User: How does the starting nanobody sit on its target, a Planctomycetota protein or domain annotated as "signal peptide prediction"?
Target: MRIIRYLWASPYTALGCLVGATALATGGSGKLVDGVWEFHGGAAVRFLNRLPLPNVAAITLGHSVIGRTAQALEDTRSHERVHVRQFERWGFFMGPAYLGCSVVLWLRGRDYYRDNPFEREAYAKQ
Starting nanobody: DVQLQASGGGSVQAGGSLRLSCVASQNISKFAAFGWYRQVPGSQRERVALIWHGGEIYAGSVEGRFTISRDNAKNSIYLQMNNLKPEDSAVYYCRALYEEDYWGQGTQVTVSS

Modelled complex:
């Protein structure tokens, strides 16, 4: 059920909305799109710059998406919605699962982002 | 501040090819995404192609005919347009995403039937 999916992913959604609130306070914007909060600009760009990921245009946290600009959110929406479904499926465990896959890939000399199963799914279904 | 200079537009017969270029004023290796967009007067700007960390995305109307690419050594983004059709006629804009969106000046593409 929809409310159960929201609750299961809620720790990540809360983090995303916290980042989103800082974006709103610093000149950024946010809106609700098909049940997902999308934020961009302001402090959200600095948040993205500090991630241990390559220069990403947007990132999903539960039922929220943090993007560099409105155009970035629009351009990546299909890709990031696959991640929203992953958060609904994996819930609390999404973070450890994603990071664990990336660590294993990195230790094996692989691309810890592109070869990550979660990212491969997002690119396949976007 | 990032400046983008688009070029390579022109007139061509249907079925022909053009290659658009977009030269950036800074090293493009640090950018999150690049795109080509087009606009016909009186219409909204539409995305034609996007190249980003995760690959390439094309509008359905140009898939198989257009190819976006980048050359970090030349700080350049390209759009190879093959098998052009009259409906491809538009002003084409390049875009780069860094901390914000930067847009180039347009270059006109005109395809004659």
């Amino acid at each position: 059920m929809r409310i159960i999916r929201y609750l299961w992913a809620s720790p990540y959604t809360a983090l995303g909305c916290l980042v989103g609130a800082t974006a709103l306070a610093t000149g950024g914007s946010g809106k609700l799109v098909d049940g997902v909060w999308e934020f961009h600009g302001g402090a959200a760009v600095r948040f993205l710059n500090r991630l241990p990921l390559p220069n990403v245009a947007a990132i999903t946290l539960g039922h929220s998406v943090i993007g560099r600009t409105a155009q970035a959110l629009e351009d990546t929406r299909s890709h990031e919605r696959v991640h929203v479904r992953q958060f609904e499926r994996w819930g609390f465990f999404m973070g450890p699962a994603y990071l664990g896959c990336s660590v294993v890939l990195w230790l094996r000399g692989r691309d810890y982002y592109r070869d990550n199963p979660f990212e491969r799914e997002a690119y396949a279904k976007q | 501040d990032v400046q983008l200079q688009a070029s390579g537009g022109g007139s061509v017969q249907a079925g022909g090819s053009l290659r658009l270029s977009c030269v950036a004023s800074q090293n493009i290796s640090k950018f999150a995404a690049f795109g080509w967009y087009r606009q016909v007067p009186g219409s909204q700007r539409e995305r034609v192609a996007l190249i980003w960390h995760g690959g390439e995305i094309y509008a359905g109307s140009v898939e198989g005919r257009f190819t976006i690419s980048r050359d970090n050594a030349k700080n350049s983004i390209y759009l190879q347009m093959n098998n052009l059709k009259p409906e491809d006629s538009a002003v084409y804009y390049c875009r780069a995403l860094y901390e914000e969106d930067y847009w180039g000046q347009g270059t006109q593409v005109t395809v004659s039937s």

Reply: These structures and binding effects, however plausible, are computed rather than measured. Numbering runs sequentially along each chain, without an antibody scheme.

The binder's Tyr37, Arg47, Leu50 and Arg95 surround the target's helical Asp75, the arginines forming salt bridges. CDR1 meets the target's Asn55 loop, CDR2 reaches Tyr113 and Tyr123, and CDR3 lies along Arg68 and Thr69.

User: Do the binder substitutions Ala32Leu and Leu97Val improve or spoil binding? Ala32 rests against the target's Asn55 and Ala57, and Leu97 against Ala57, Arg68 and Thr69.

Reply: They are predicted to spoil it badly, leaving no reliable pose. Leucine may crowd position 32, or valine may underfill position 97.

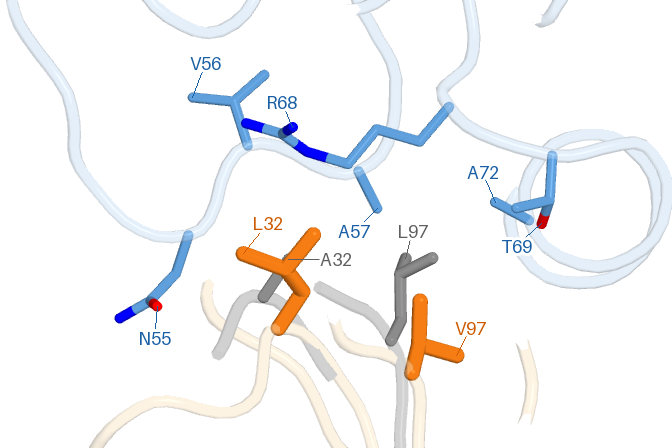
Ala32Leu and Leu97Val near Asn55, Ala57 and Arg68, with old side chains gray, new ones orange and target residues blue. In every panel, a dashed line is a polar contact in that particular model; a bond that most other predictions lack is treated as absent in the text.

User: Are Tyr98Phe and Glu99Ser in CDR3 likely to hurt? Tyr98's backbone hydrogen-bonds to the target's Arg68, and Glu99 touches its Val45.

Reply: No, predicted binding stays about the same, and the starting design remains the current lead. Both new residues only graze the target, suggesting that neither the hydroxyl nor the charge is essential here.

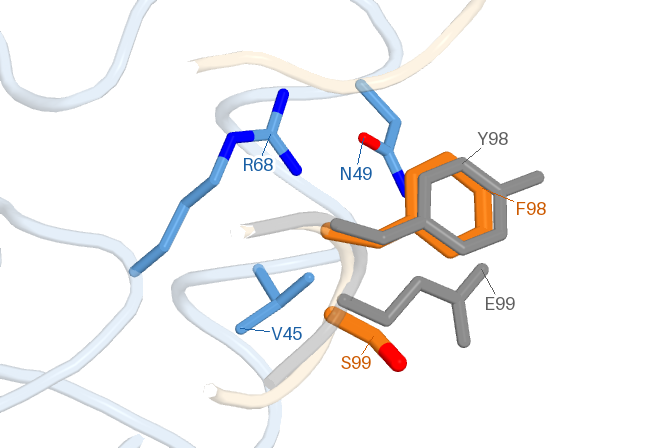
Tyr98Phe and Glu99Ser beside the target's Val45, Asn49 and Arg68.

User: Could Trp52Leu and Glu99Asp cost some grip? Trp52 lies against the target's Thr76, His79 and Tyr123, and Glu99 against Val45.

Reply: No, the modelled grip tightens greatly, making this the current lead. Leu52 keeps Thr76 and Tyr123, while Asp99 keeps Val45 and adds a salt bridge to Arg68. A less bulky residue 52 or a better-placed acid could be responsible.

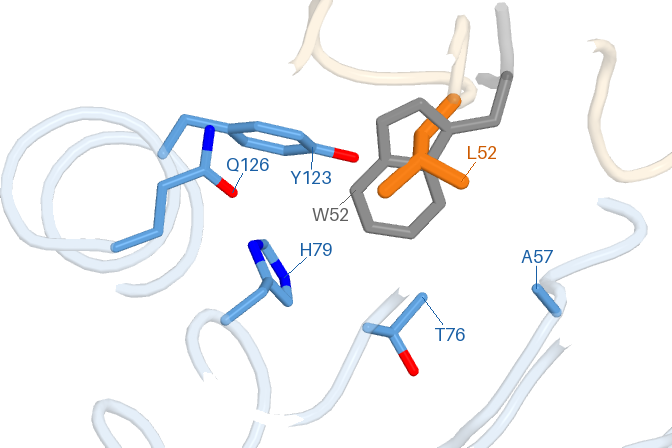
Trp52Leu near the target's Thr76, His79 and Tyr123.

User: Is Leu52Trp with Ile57Arg a gain or a loss? Leu52 contacts the target's Thr76 and Tyr123, and Ile57 its Gln126.

Reply: A predicted loss. Trp52 holds only Tyr123, and Arg57 hydrogen-bonds to Ser78 and the Asp75 backbone. These bonds may not repay lost packing, including that of the binder's Tyr37 on Asp75.

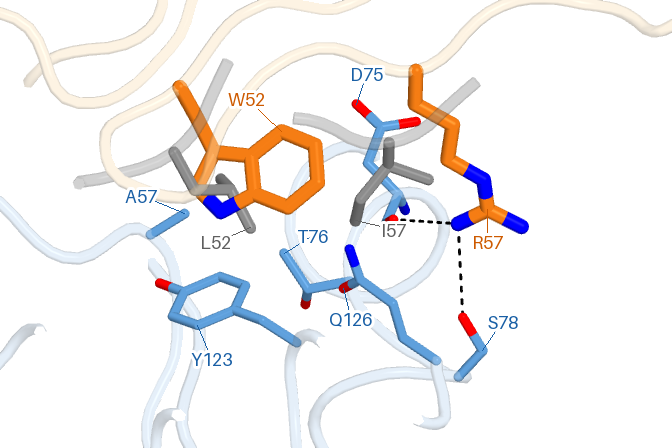
Leu52Trp and Ile57Arg among the target's Asp75, Ser78 and Tyr123.

User: Classify Leu50Arg with Tyr98Gln as affinity-enhancing, affinity-reducing or neutral. Leu50 leans on the target's Asp75, while Tyr98 now just brushes Asn55 and Arg68.

Reply: Strongly affinity-reducing by prediction, with no dependable placement. Asp75 already has arginine partners, so another may bring crowding and repulsion, though losing the ring at 98 could also matter.

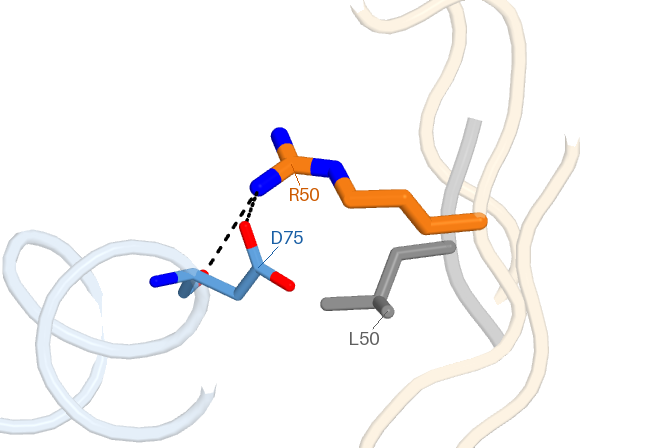
Leu50Arg beside the target's Asp75.

User: Do Leu50Ile and Leu97Phe improve or spoil binding? These leucines cover the target's Asp75 and its Ala57 and Arg68, respectively.

Reply: They spoil predicted binding severely, and the pose becomes uncertain. Both replacements are hydrophobic, so shape probably matters: isoleucine branches earlier, and phenylalanine is larger.

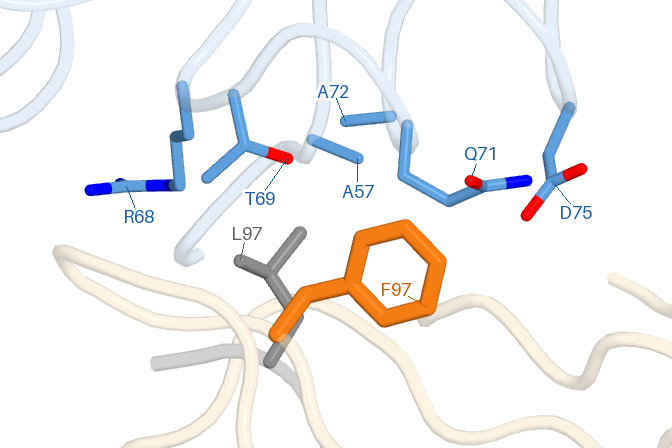
Leu97Phe near the target's Ala57, Arg68 and Thr69.

User: Would Ala32Met and Ile57Arg hurt? Ala32 touches the target's Asn55, and Ile57 its Gln126.

Reply: Yes, heavily in the prediction, which finds no convincing arrangement. Arg57 allowed a pose earlier, so suspicion falls on methionine's bulk against the target loop.

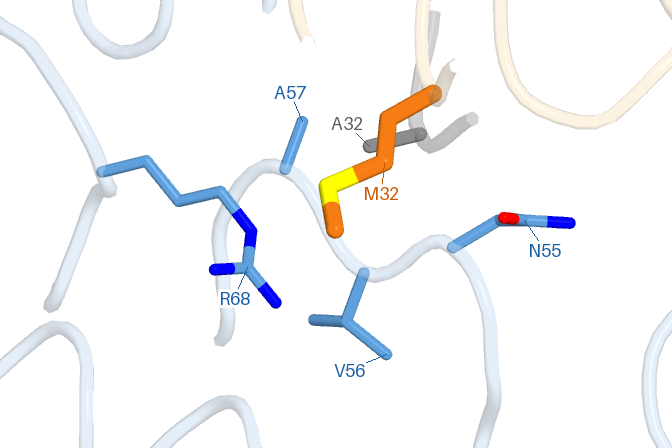
Ala32Met beside the target's Asn55, Val56 and Ala57.

User: Could Lys30Asn and Leu52Arg cost some grip? Lys30's backbone bonds to the target's Asn55, and Leu52 meets Thr76 and Tyr123.

Reply: No, the computed grip tightens, and this becomes the current lead. Asn30 keeps the backbone bond. Arg52 lies along Thr76, His79 and Tyr123 and hydrogen-bonds to His79 and Gln126, while Tyr98's backbone engages Asn55 and Arg68. Arginine's long stem and polar tip plausibly suit this partly polar patch, although Asn30 may contribute.

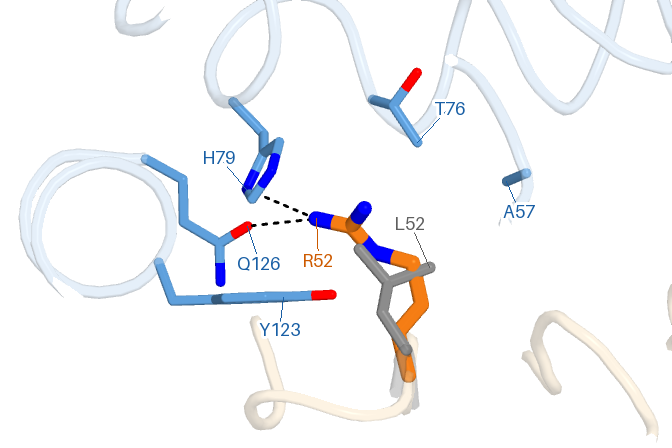
Leu52Arg among the target's His79, Tyr123 and Gln126.

User: Is Phe31Asn with Asp101Asn a gain or a loss? Phe31 skims the target's Asn55, and Asp101 touches and hydrogen-bonds to Thr69.

Reply: A large predicted loss, without a trustworthy pose. Phe31 may support CDR1's shape, and neutral asparagine may be a poorer hydrogen-bond acceptor for Thr69.

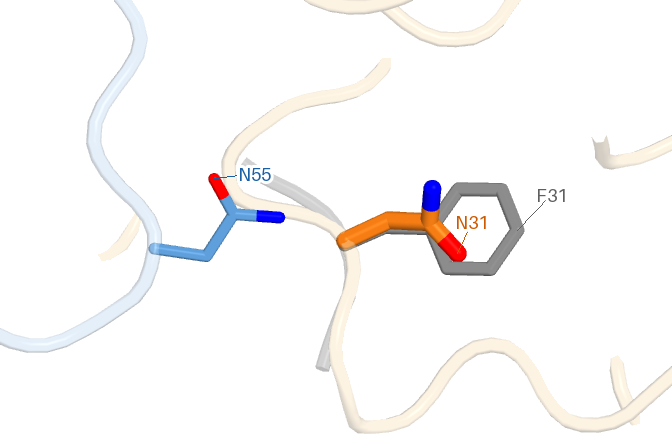
Phe31Asn near the target's Asn55, overlaid on the earlier design's pose.

User: How would you classify Asn30Tyr with Asp101Asn? The original residues bond to the target's Asn55, through the backbone, and to Thr69.

Reply: Sharply affinity-reducing in the model, with binding geometry unresolved. The recurrence of Asn101 suggests the carboxylate matters, but tyrosine's bulk is another possible cause.

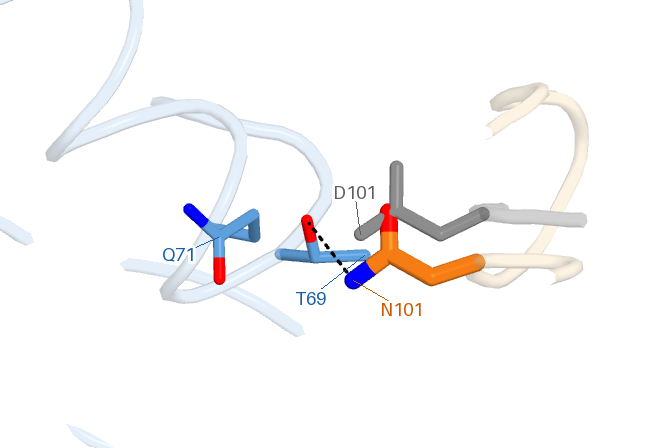
Asp101Asn beside the target's Thr69 and Gln71.

User: Do Phe34Val and Leu97Asp improve or spoil binding? Phe34 has no lasting target contact, while Leu97 sits against the target's Ala57 and Arg68.

Reply: They are expected to spoil it greatly, and no clear pose emerges. Despite nearby Arg68, position 97 probably needs hydrophobic packing more than charge. Shrinking Phe34 might also unsettle the nanobody itself.

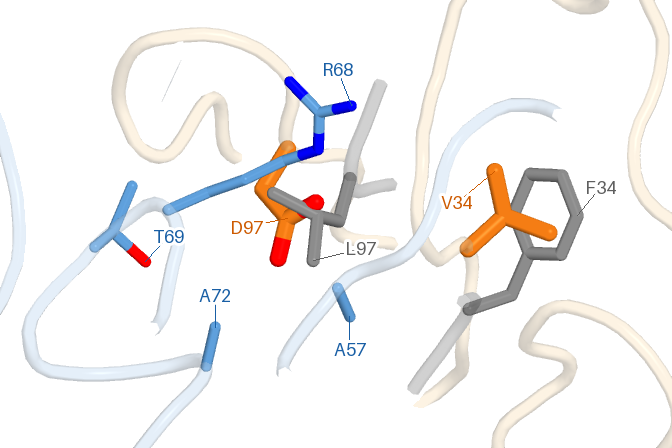
Phe34Val and Leu97Asp, with the target's Ala57, Arg68 and Thr69.

User: Are Gly55Ser and Tyr98Asp likely to hurt? Gly55 grazes the target's Tyr123, and Tyr98's backbone bonds to Asn55 and Arg68.

Reply: Yes, predicted binding falls steeply, with no settled placement. The contacts do not explain why, though either substitution could reshape its loop.

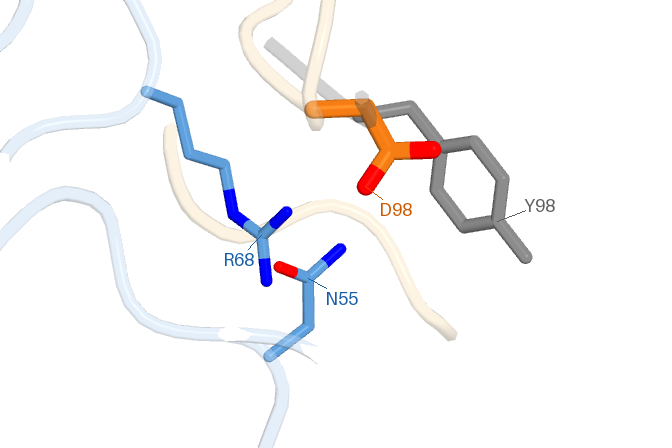
Tyr98Asp near the target's Asn55 and Arg68, overlaid on the earlier design's pose.

User: Could Ala32Thr and Ile57His cost some grip? Ala32 now nestles against the target's Asn55 and Val56, and Ile57 against Gln126.

Reply: Yes, the modelled grip loosens drastically, and the pose is unreliable. Even threonine may be too large at 32, although histidine could share the blame.

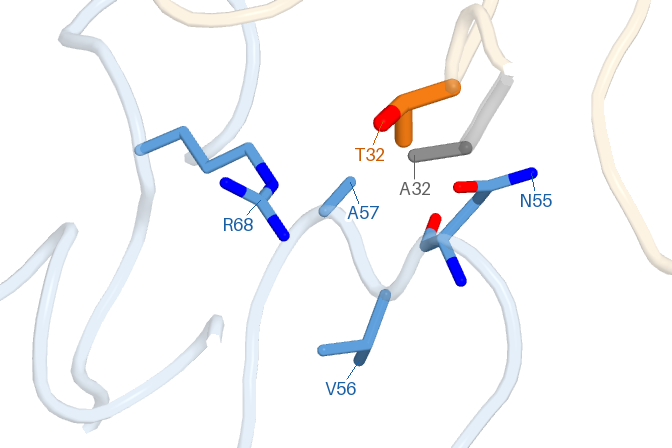
Ala32Thr beside the target's Asn55, Val56 and Ala57.

User: Is Ile57Phe with Asp99Asn a gain or a loss? Ile57 meets the target's Gln126, while Asp99 now only skims Val45, Arg68 and Thr69.

Reply: A predicted wash, so the current lead stays. Phe57 scarcely reaches Gln126, while Asn99 contacts Val45 and hydrogen-bonds to Asn49 and Arg68. Those gains may offset lost contacts, such as the binder's Arg52 packing against His79.

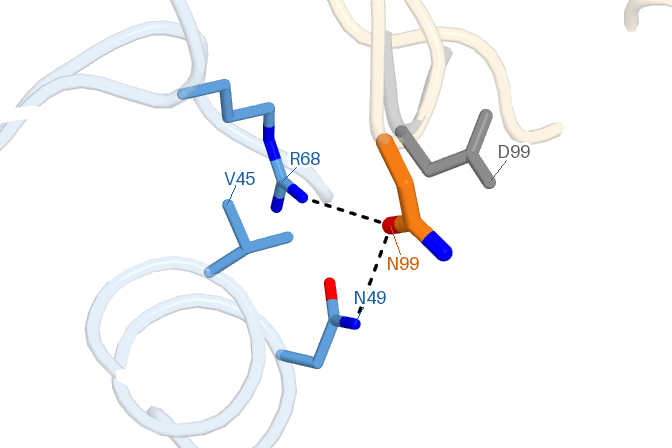
Asp99Asn among the target's Val45, Asn49 and Arg68.

User: Classify Asn30Met with Ala32Thr. Asn30's backbone bonds to the target's Asn55, and Ala32 touches Asn55 and Val56.

Reply: Strongly affinity-reducing, as computed, with no credible pose. Methionine could in principle keep a backbone bond, so crowding at 32 again seems likelier.

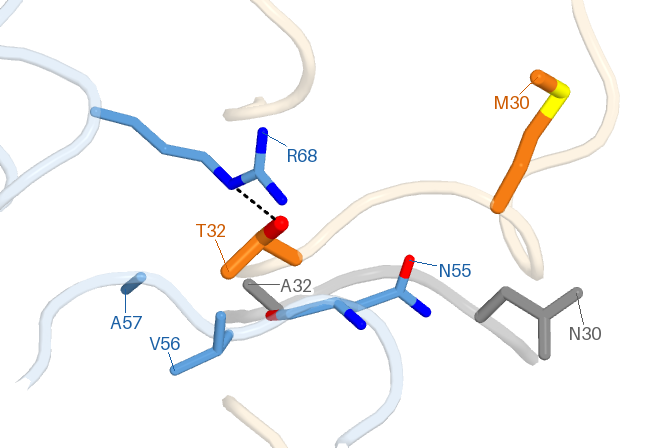
Asn30Met and Ala32Thr near the target's Asn55 and Val56.

User: Do Leu97Thr and Asp101Asn improve or spoil binding? Leu97 contacts the target's Ala57 and Arg68, and Asp101 bonds to Thr69.

Reply: They spoil it badly in the prediction, leaving the placement in doubt. Threonine offers less hydrophobic surface and asparagine removes a charge, which may together loosen CDR3.

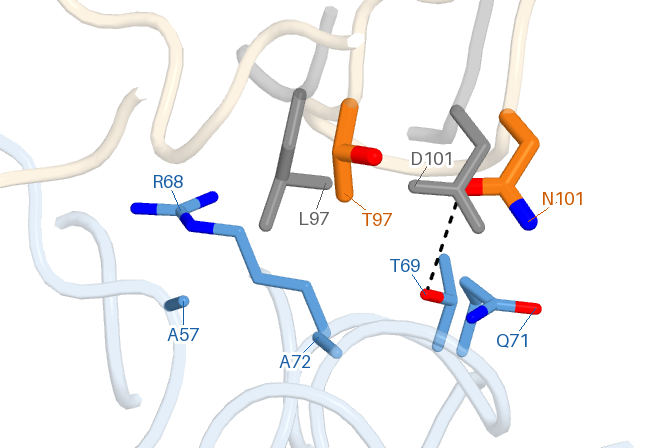
Leu97Thr and Asp101Asn near the target's Ala57, Arg68 and Thr69.

User: Would Arg52Trp and His53Lys hurt? Arg52 bonds to the target's His79 and Gln126. His53 lies against Pro54 and Tyr113, bonding to the Asn55 backbone and, through its own backbone, to Arg114.

Reply: Yes, predicted binding is far weaker. Trp52 still covers Thr76, His79 and Tyr123, and Lys53 touches Pro54, Asn55 and Tyr113. However, the hydrogen bonds at both positions vanish, as do Tyr98's, suggesting that packing alone cannot replace them.

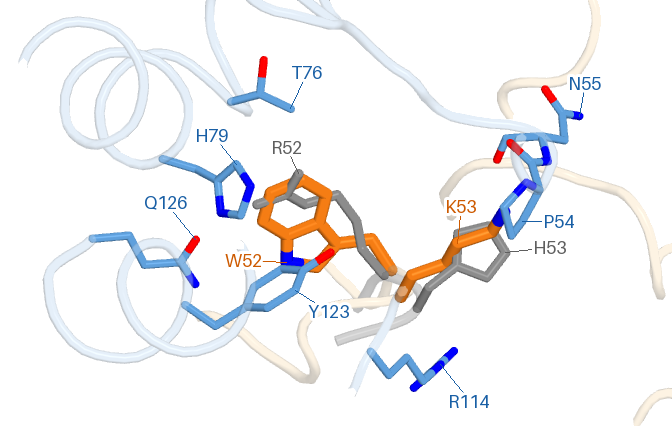
Arg52Trp and His53Lys near the target's Asn55, His79 and Tyr123.

User: Could Gly54Pro and Tyr98Arg cost some grip? Gly54 brushes the target's Arg114 and Tyr123, and Tyr98's backbone bonds to Asn55 and Arg68.

Reply: Yes, the computed grip loosens greatly. Pro54 rests on Tyr123, but Arg98 hardly reaches Arg68, and the bonds from Arg52 to His79 and His53 to Asn55 disappear. Proline may distort CDR2, and Arg68 may repel the new arginine.

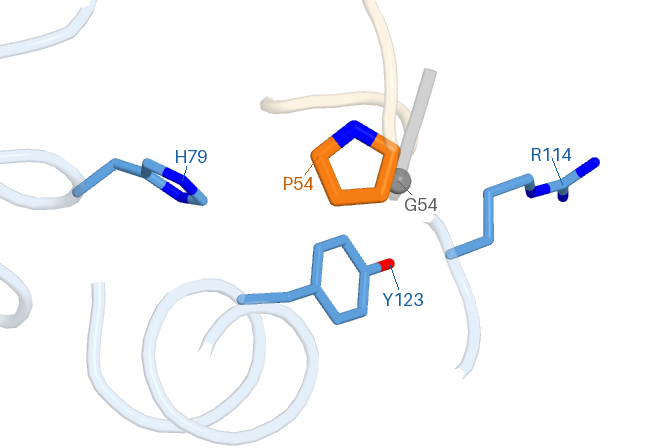
Gly54Pro near the target's His79, Arg114 and Tyr123.

User: Which design comes out best overall?

Reply: The variant carrying Lys30Asn, Trp52Arg and Glu99Asp, which has a confidently modelled interface and far better predicted binding than the start.
Final sequence: DVQLQASGGGSVQAGGSLRLSCVASQNISNFAAFGWYRQVPGSQRERVALIRHGGEIYAGSVEGRFTISRDNAKNSIYLQMNNLKPEDSAVYYCRALYDEDYWGQGTQVTVSS

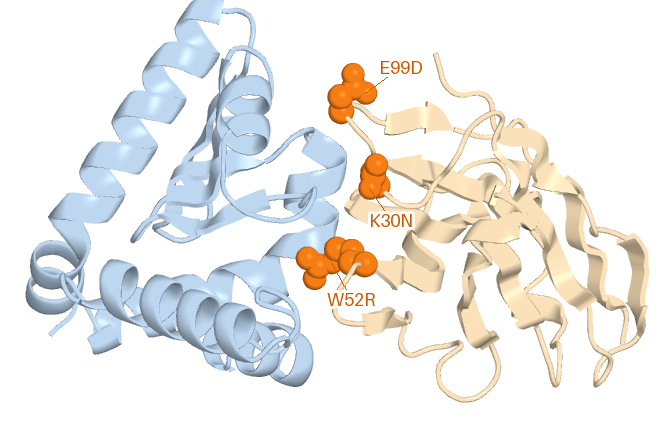
The final complex, with the target pale blue, the binder pale orange and side chains that differ from the start as orange spheres.

User: What does this target want from a binder?

Reply: The predictions favor keeping the binder's Tyr37, Arg47, Leu50 and Arg95 around the target's Asp75, combining salt bridges with close packing. In CDR2 they favor a long hydrogen-bond donor, Arg52, reaching His79 and Gln126, with His53 beside Pro54 and Tyr113. Elsewhere they favor tiny Ala32 against the Asn55 loop, hydrophobic Leu97 against Ala57 and Arg68, an aromatic residue at 98, and acidic Asp101 at Thr69. Position 99 appears to accept several polar side chains.

They disfavor enlarging Ala32, replacing Leu50 or Leu97, neutralizing Asp101, restoring tryptophan at 52 and substituting the CDR2 glycines. Because the substitutions come in pairs, each single-position preference remains an inference.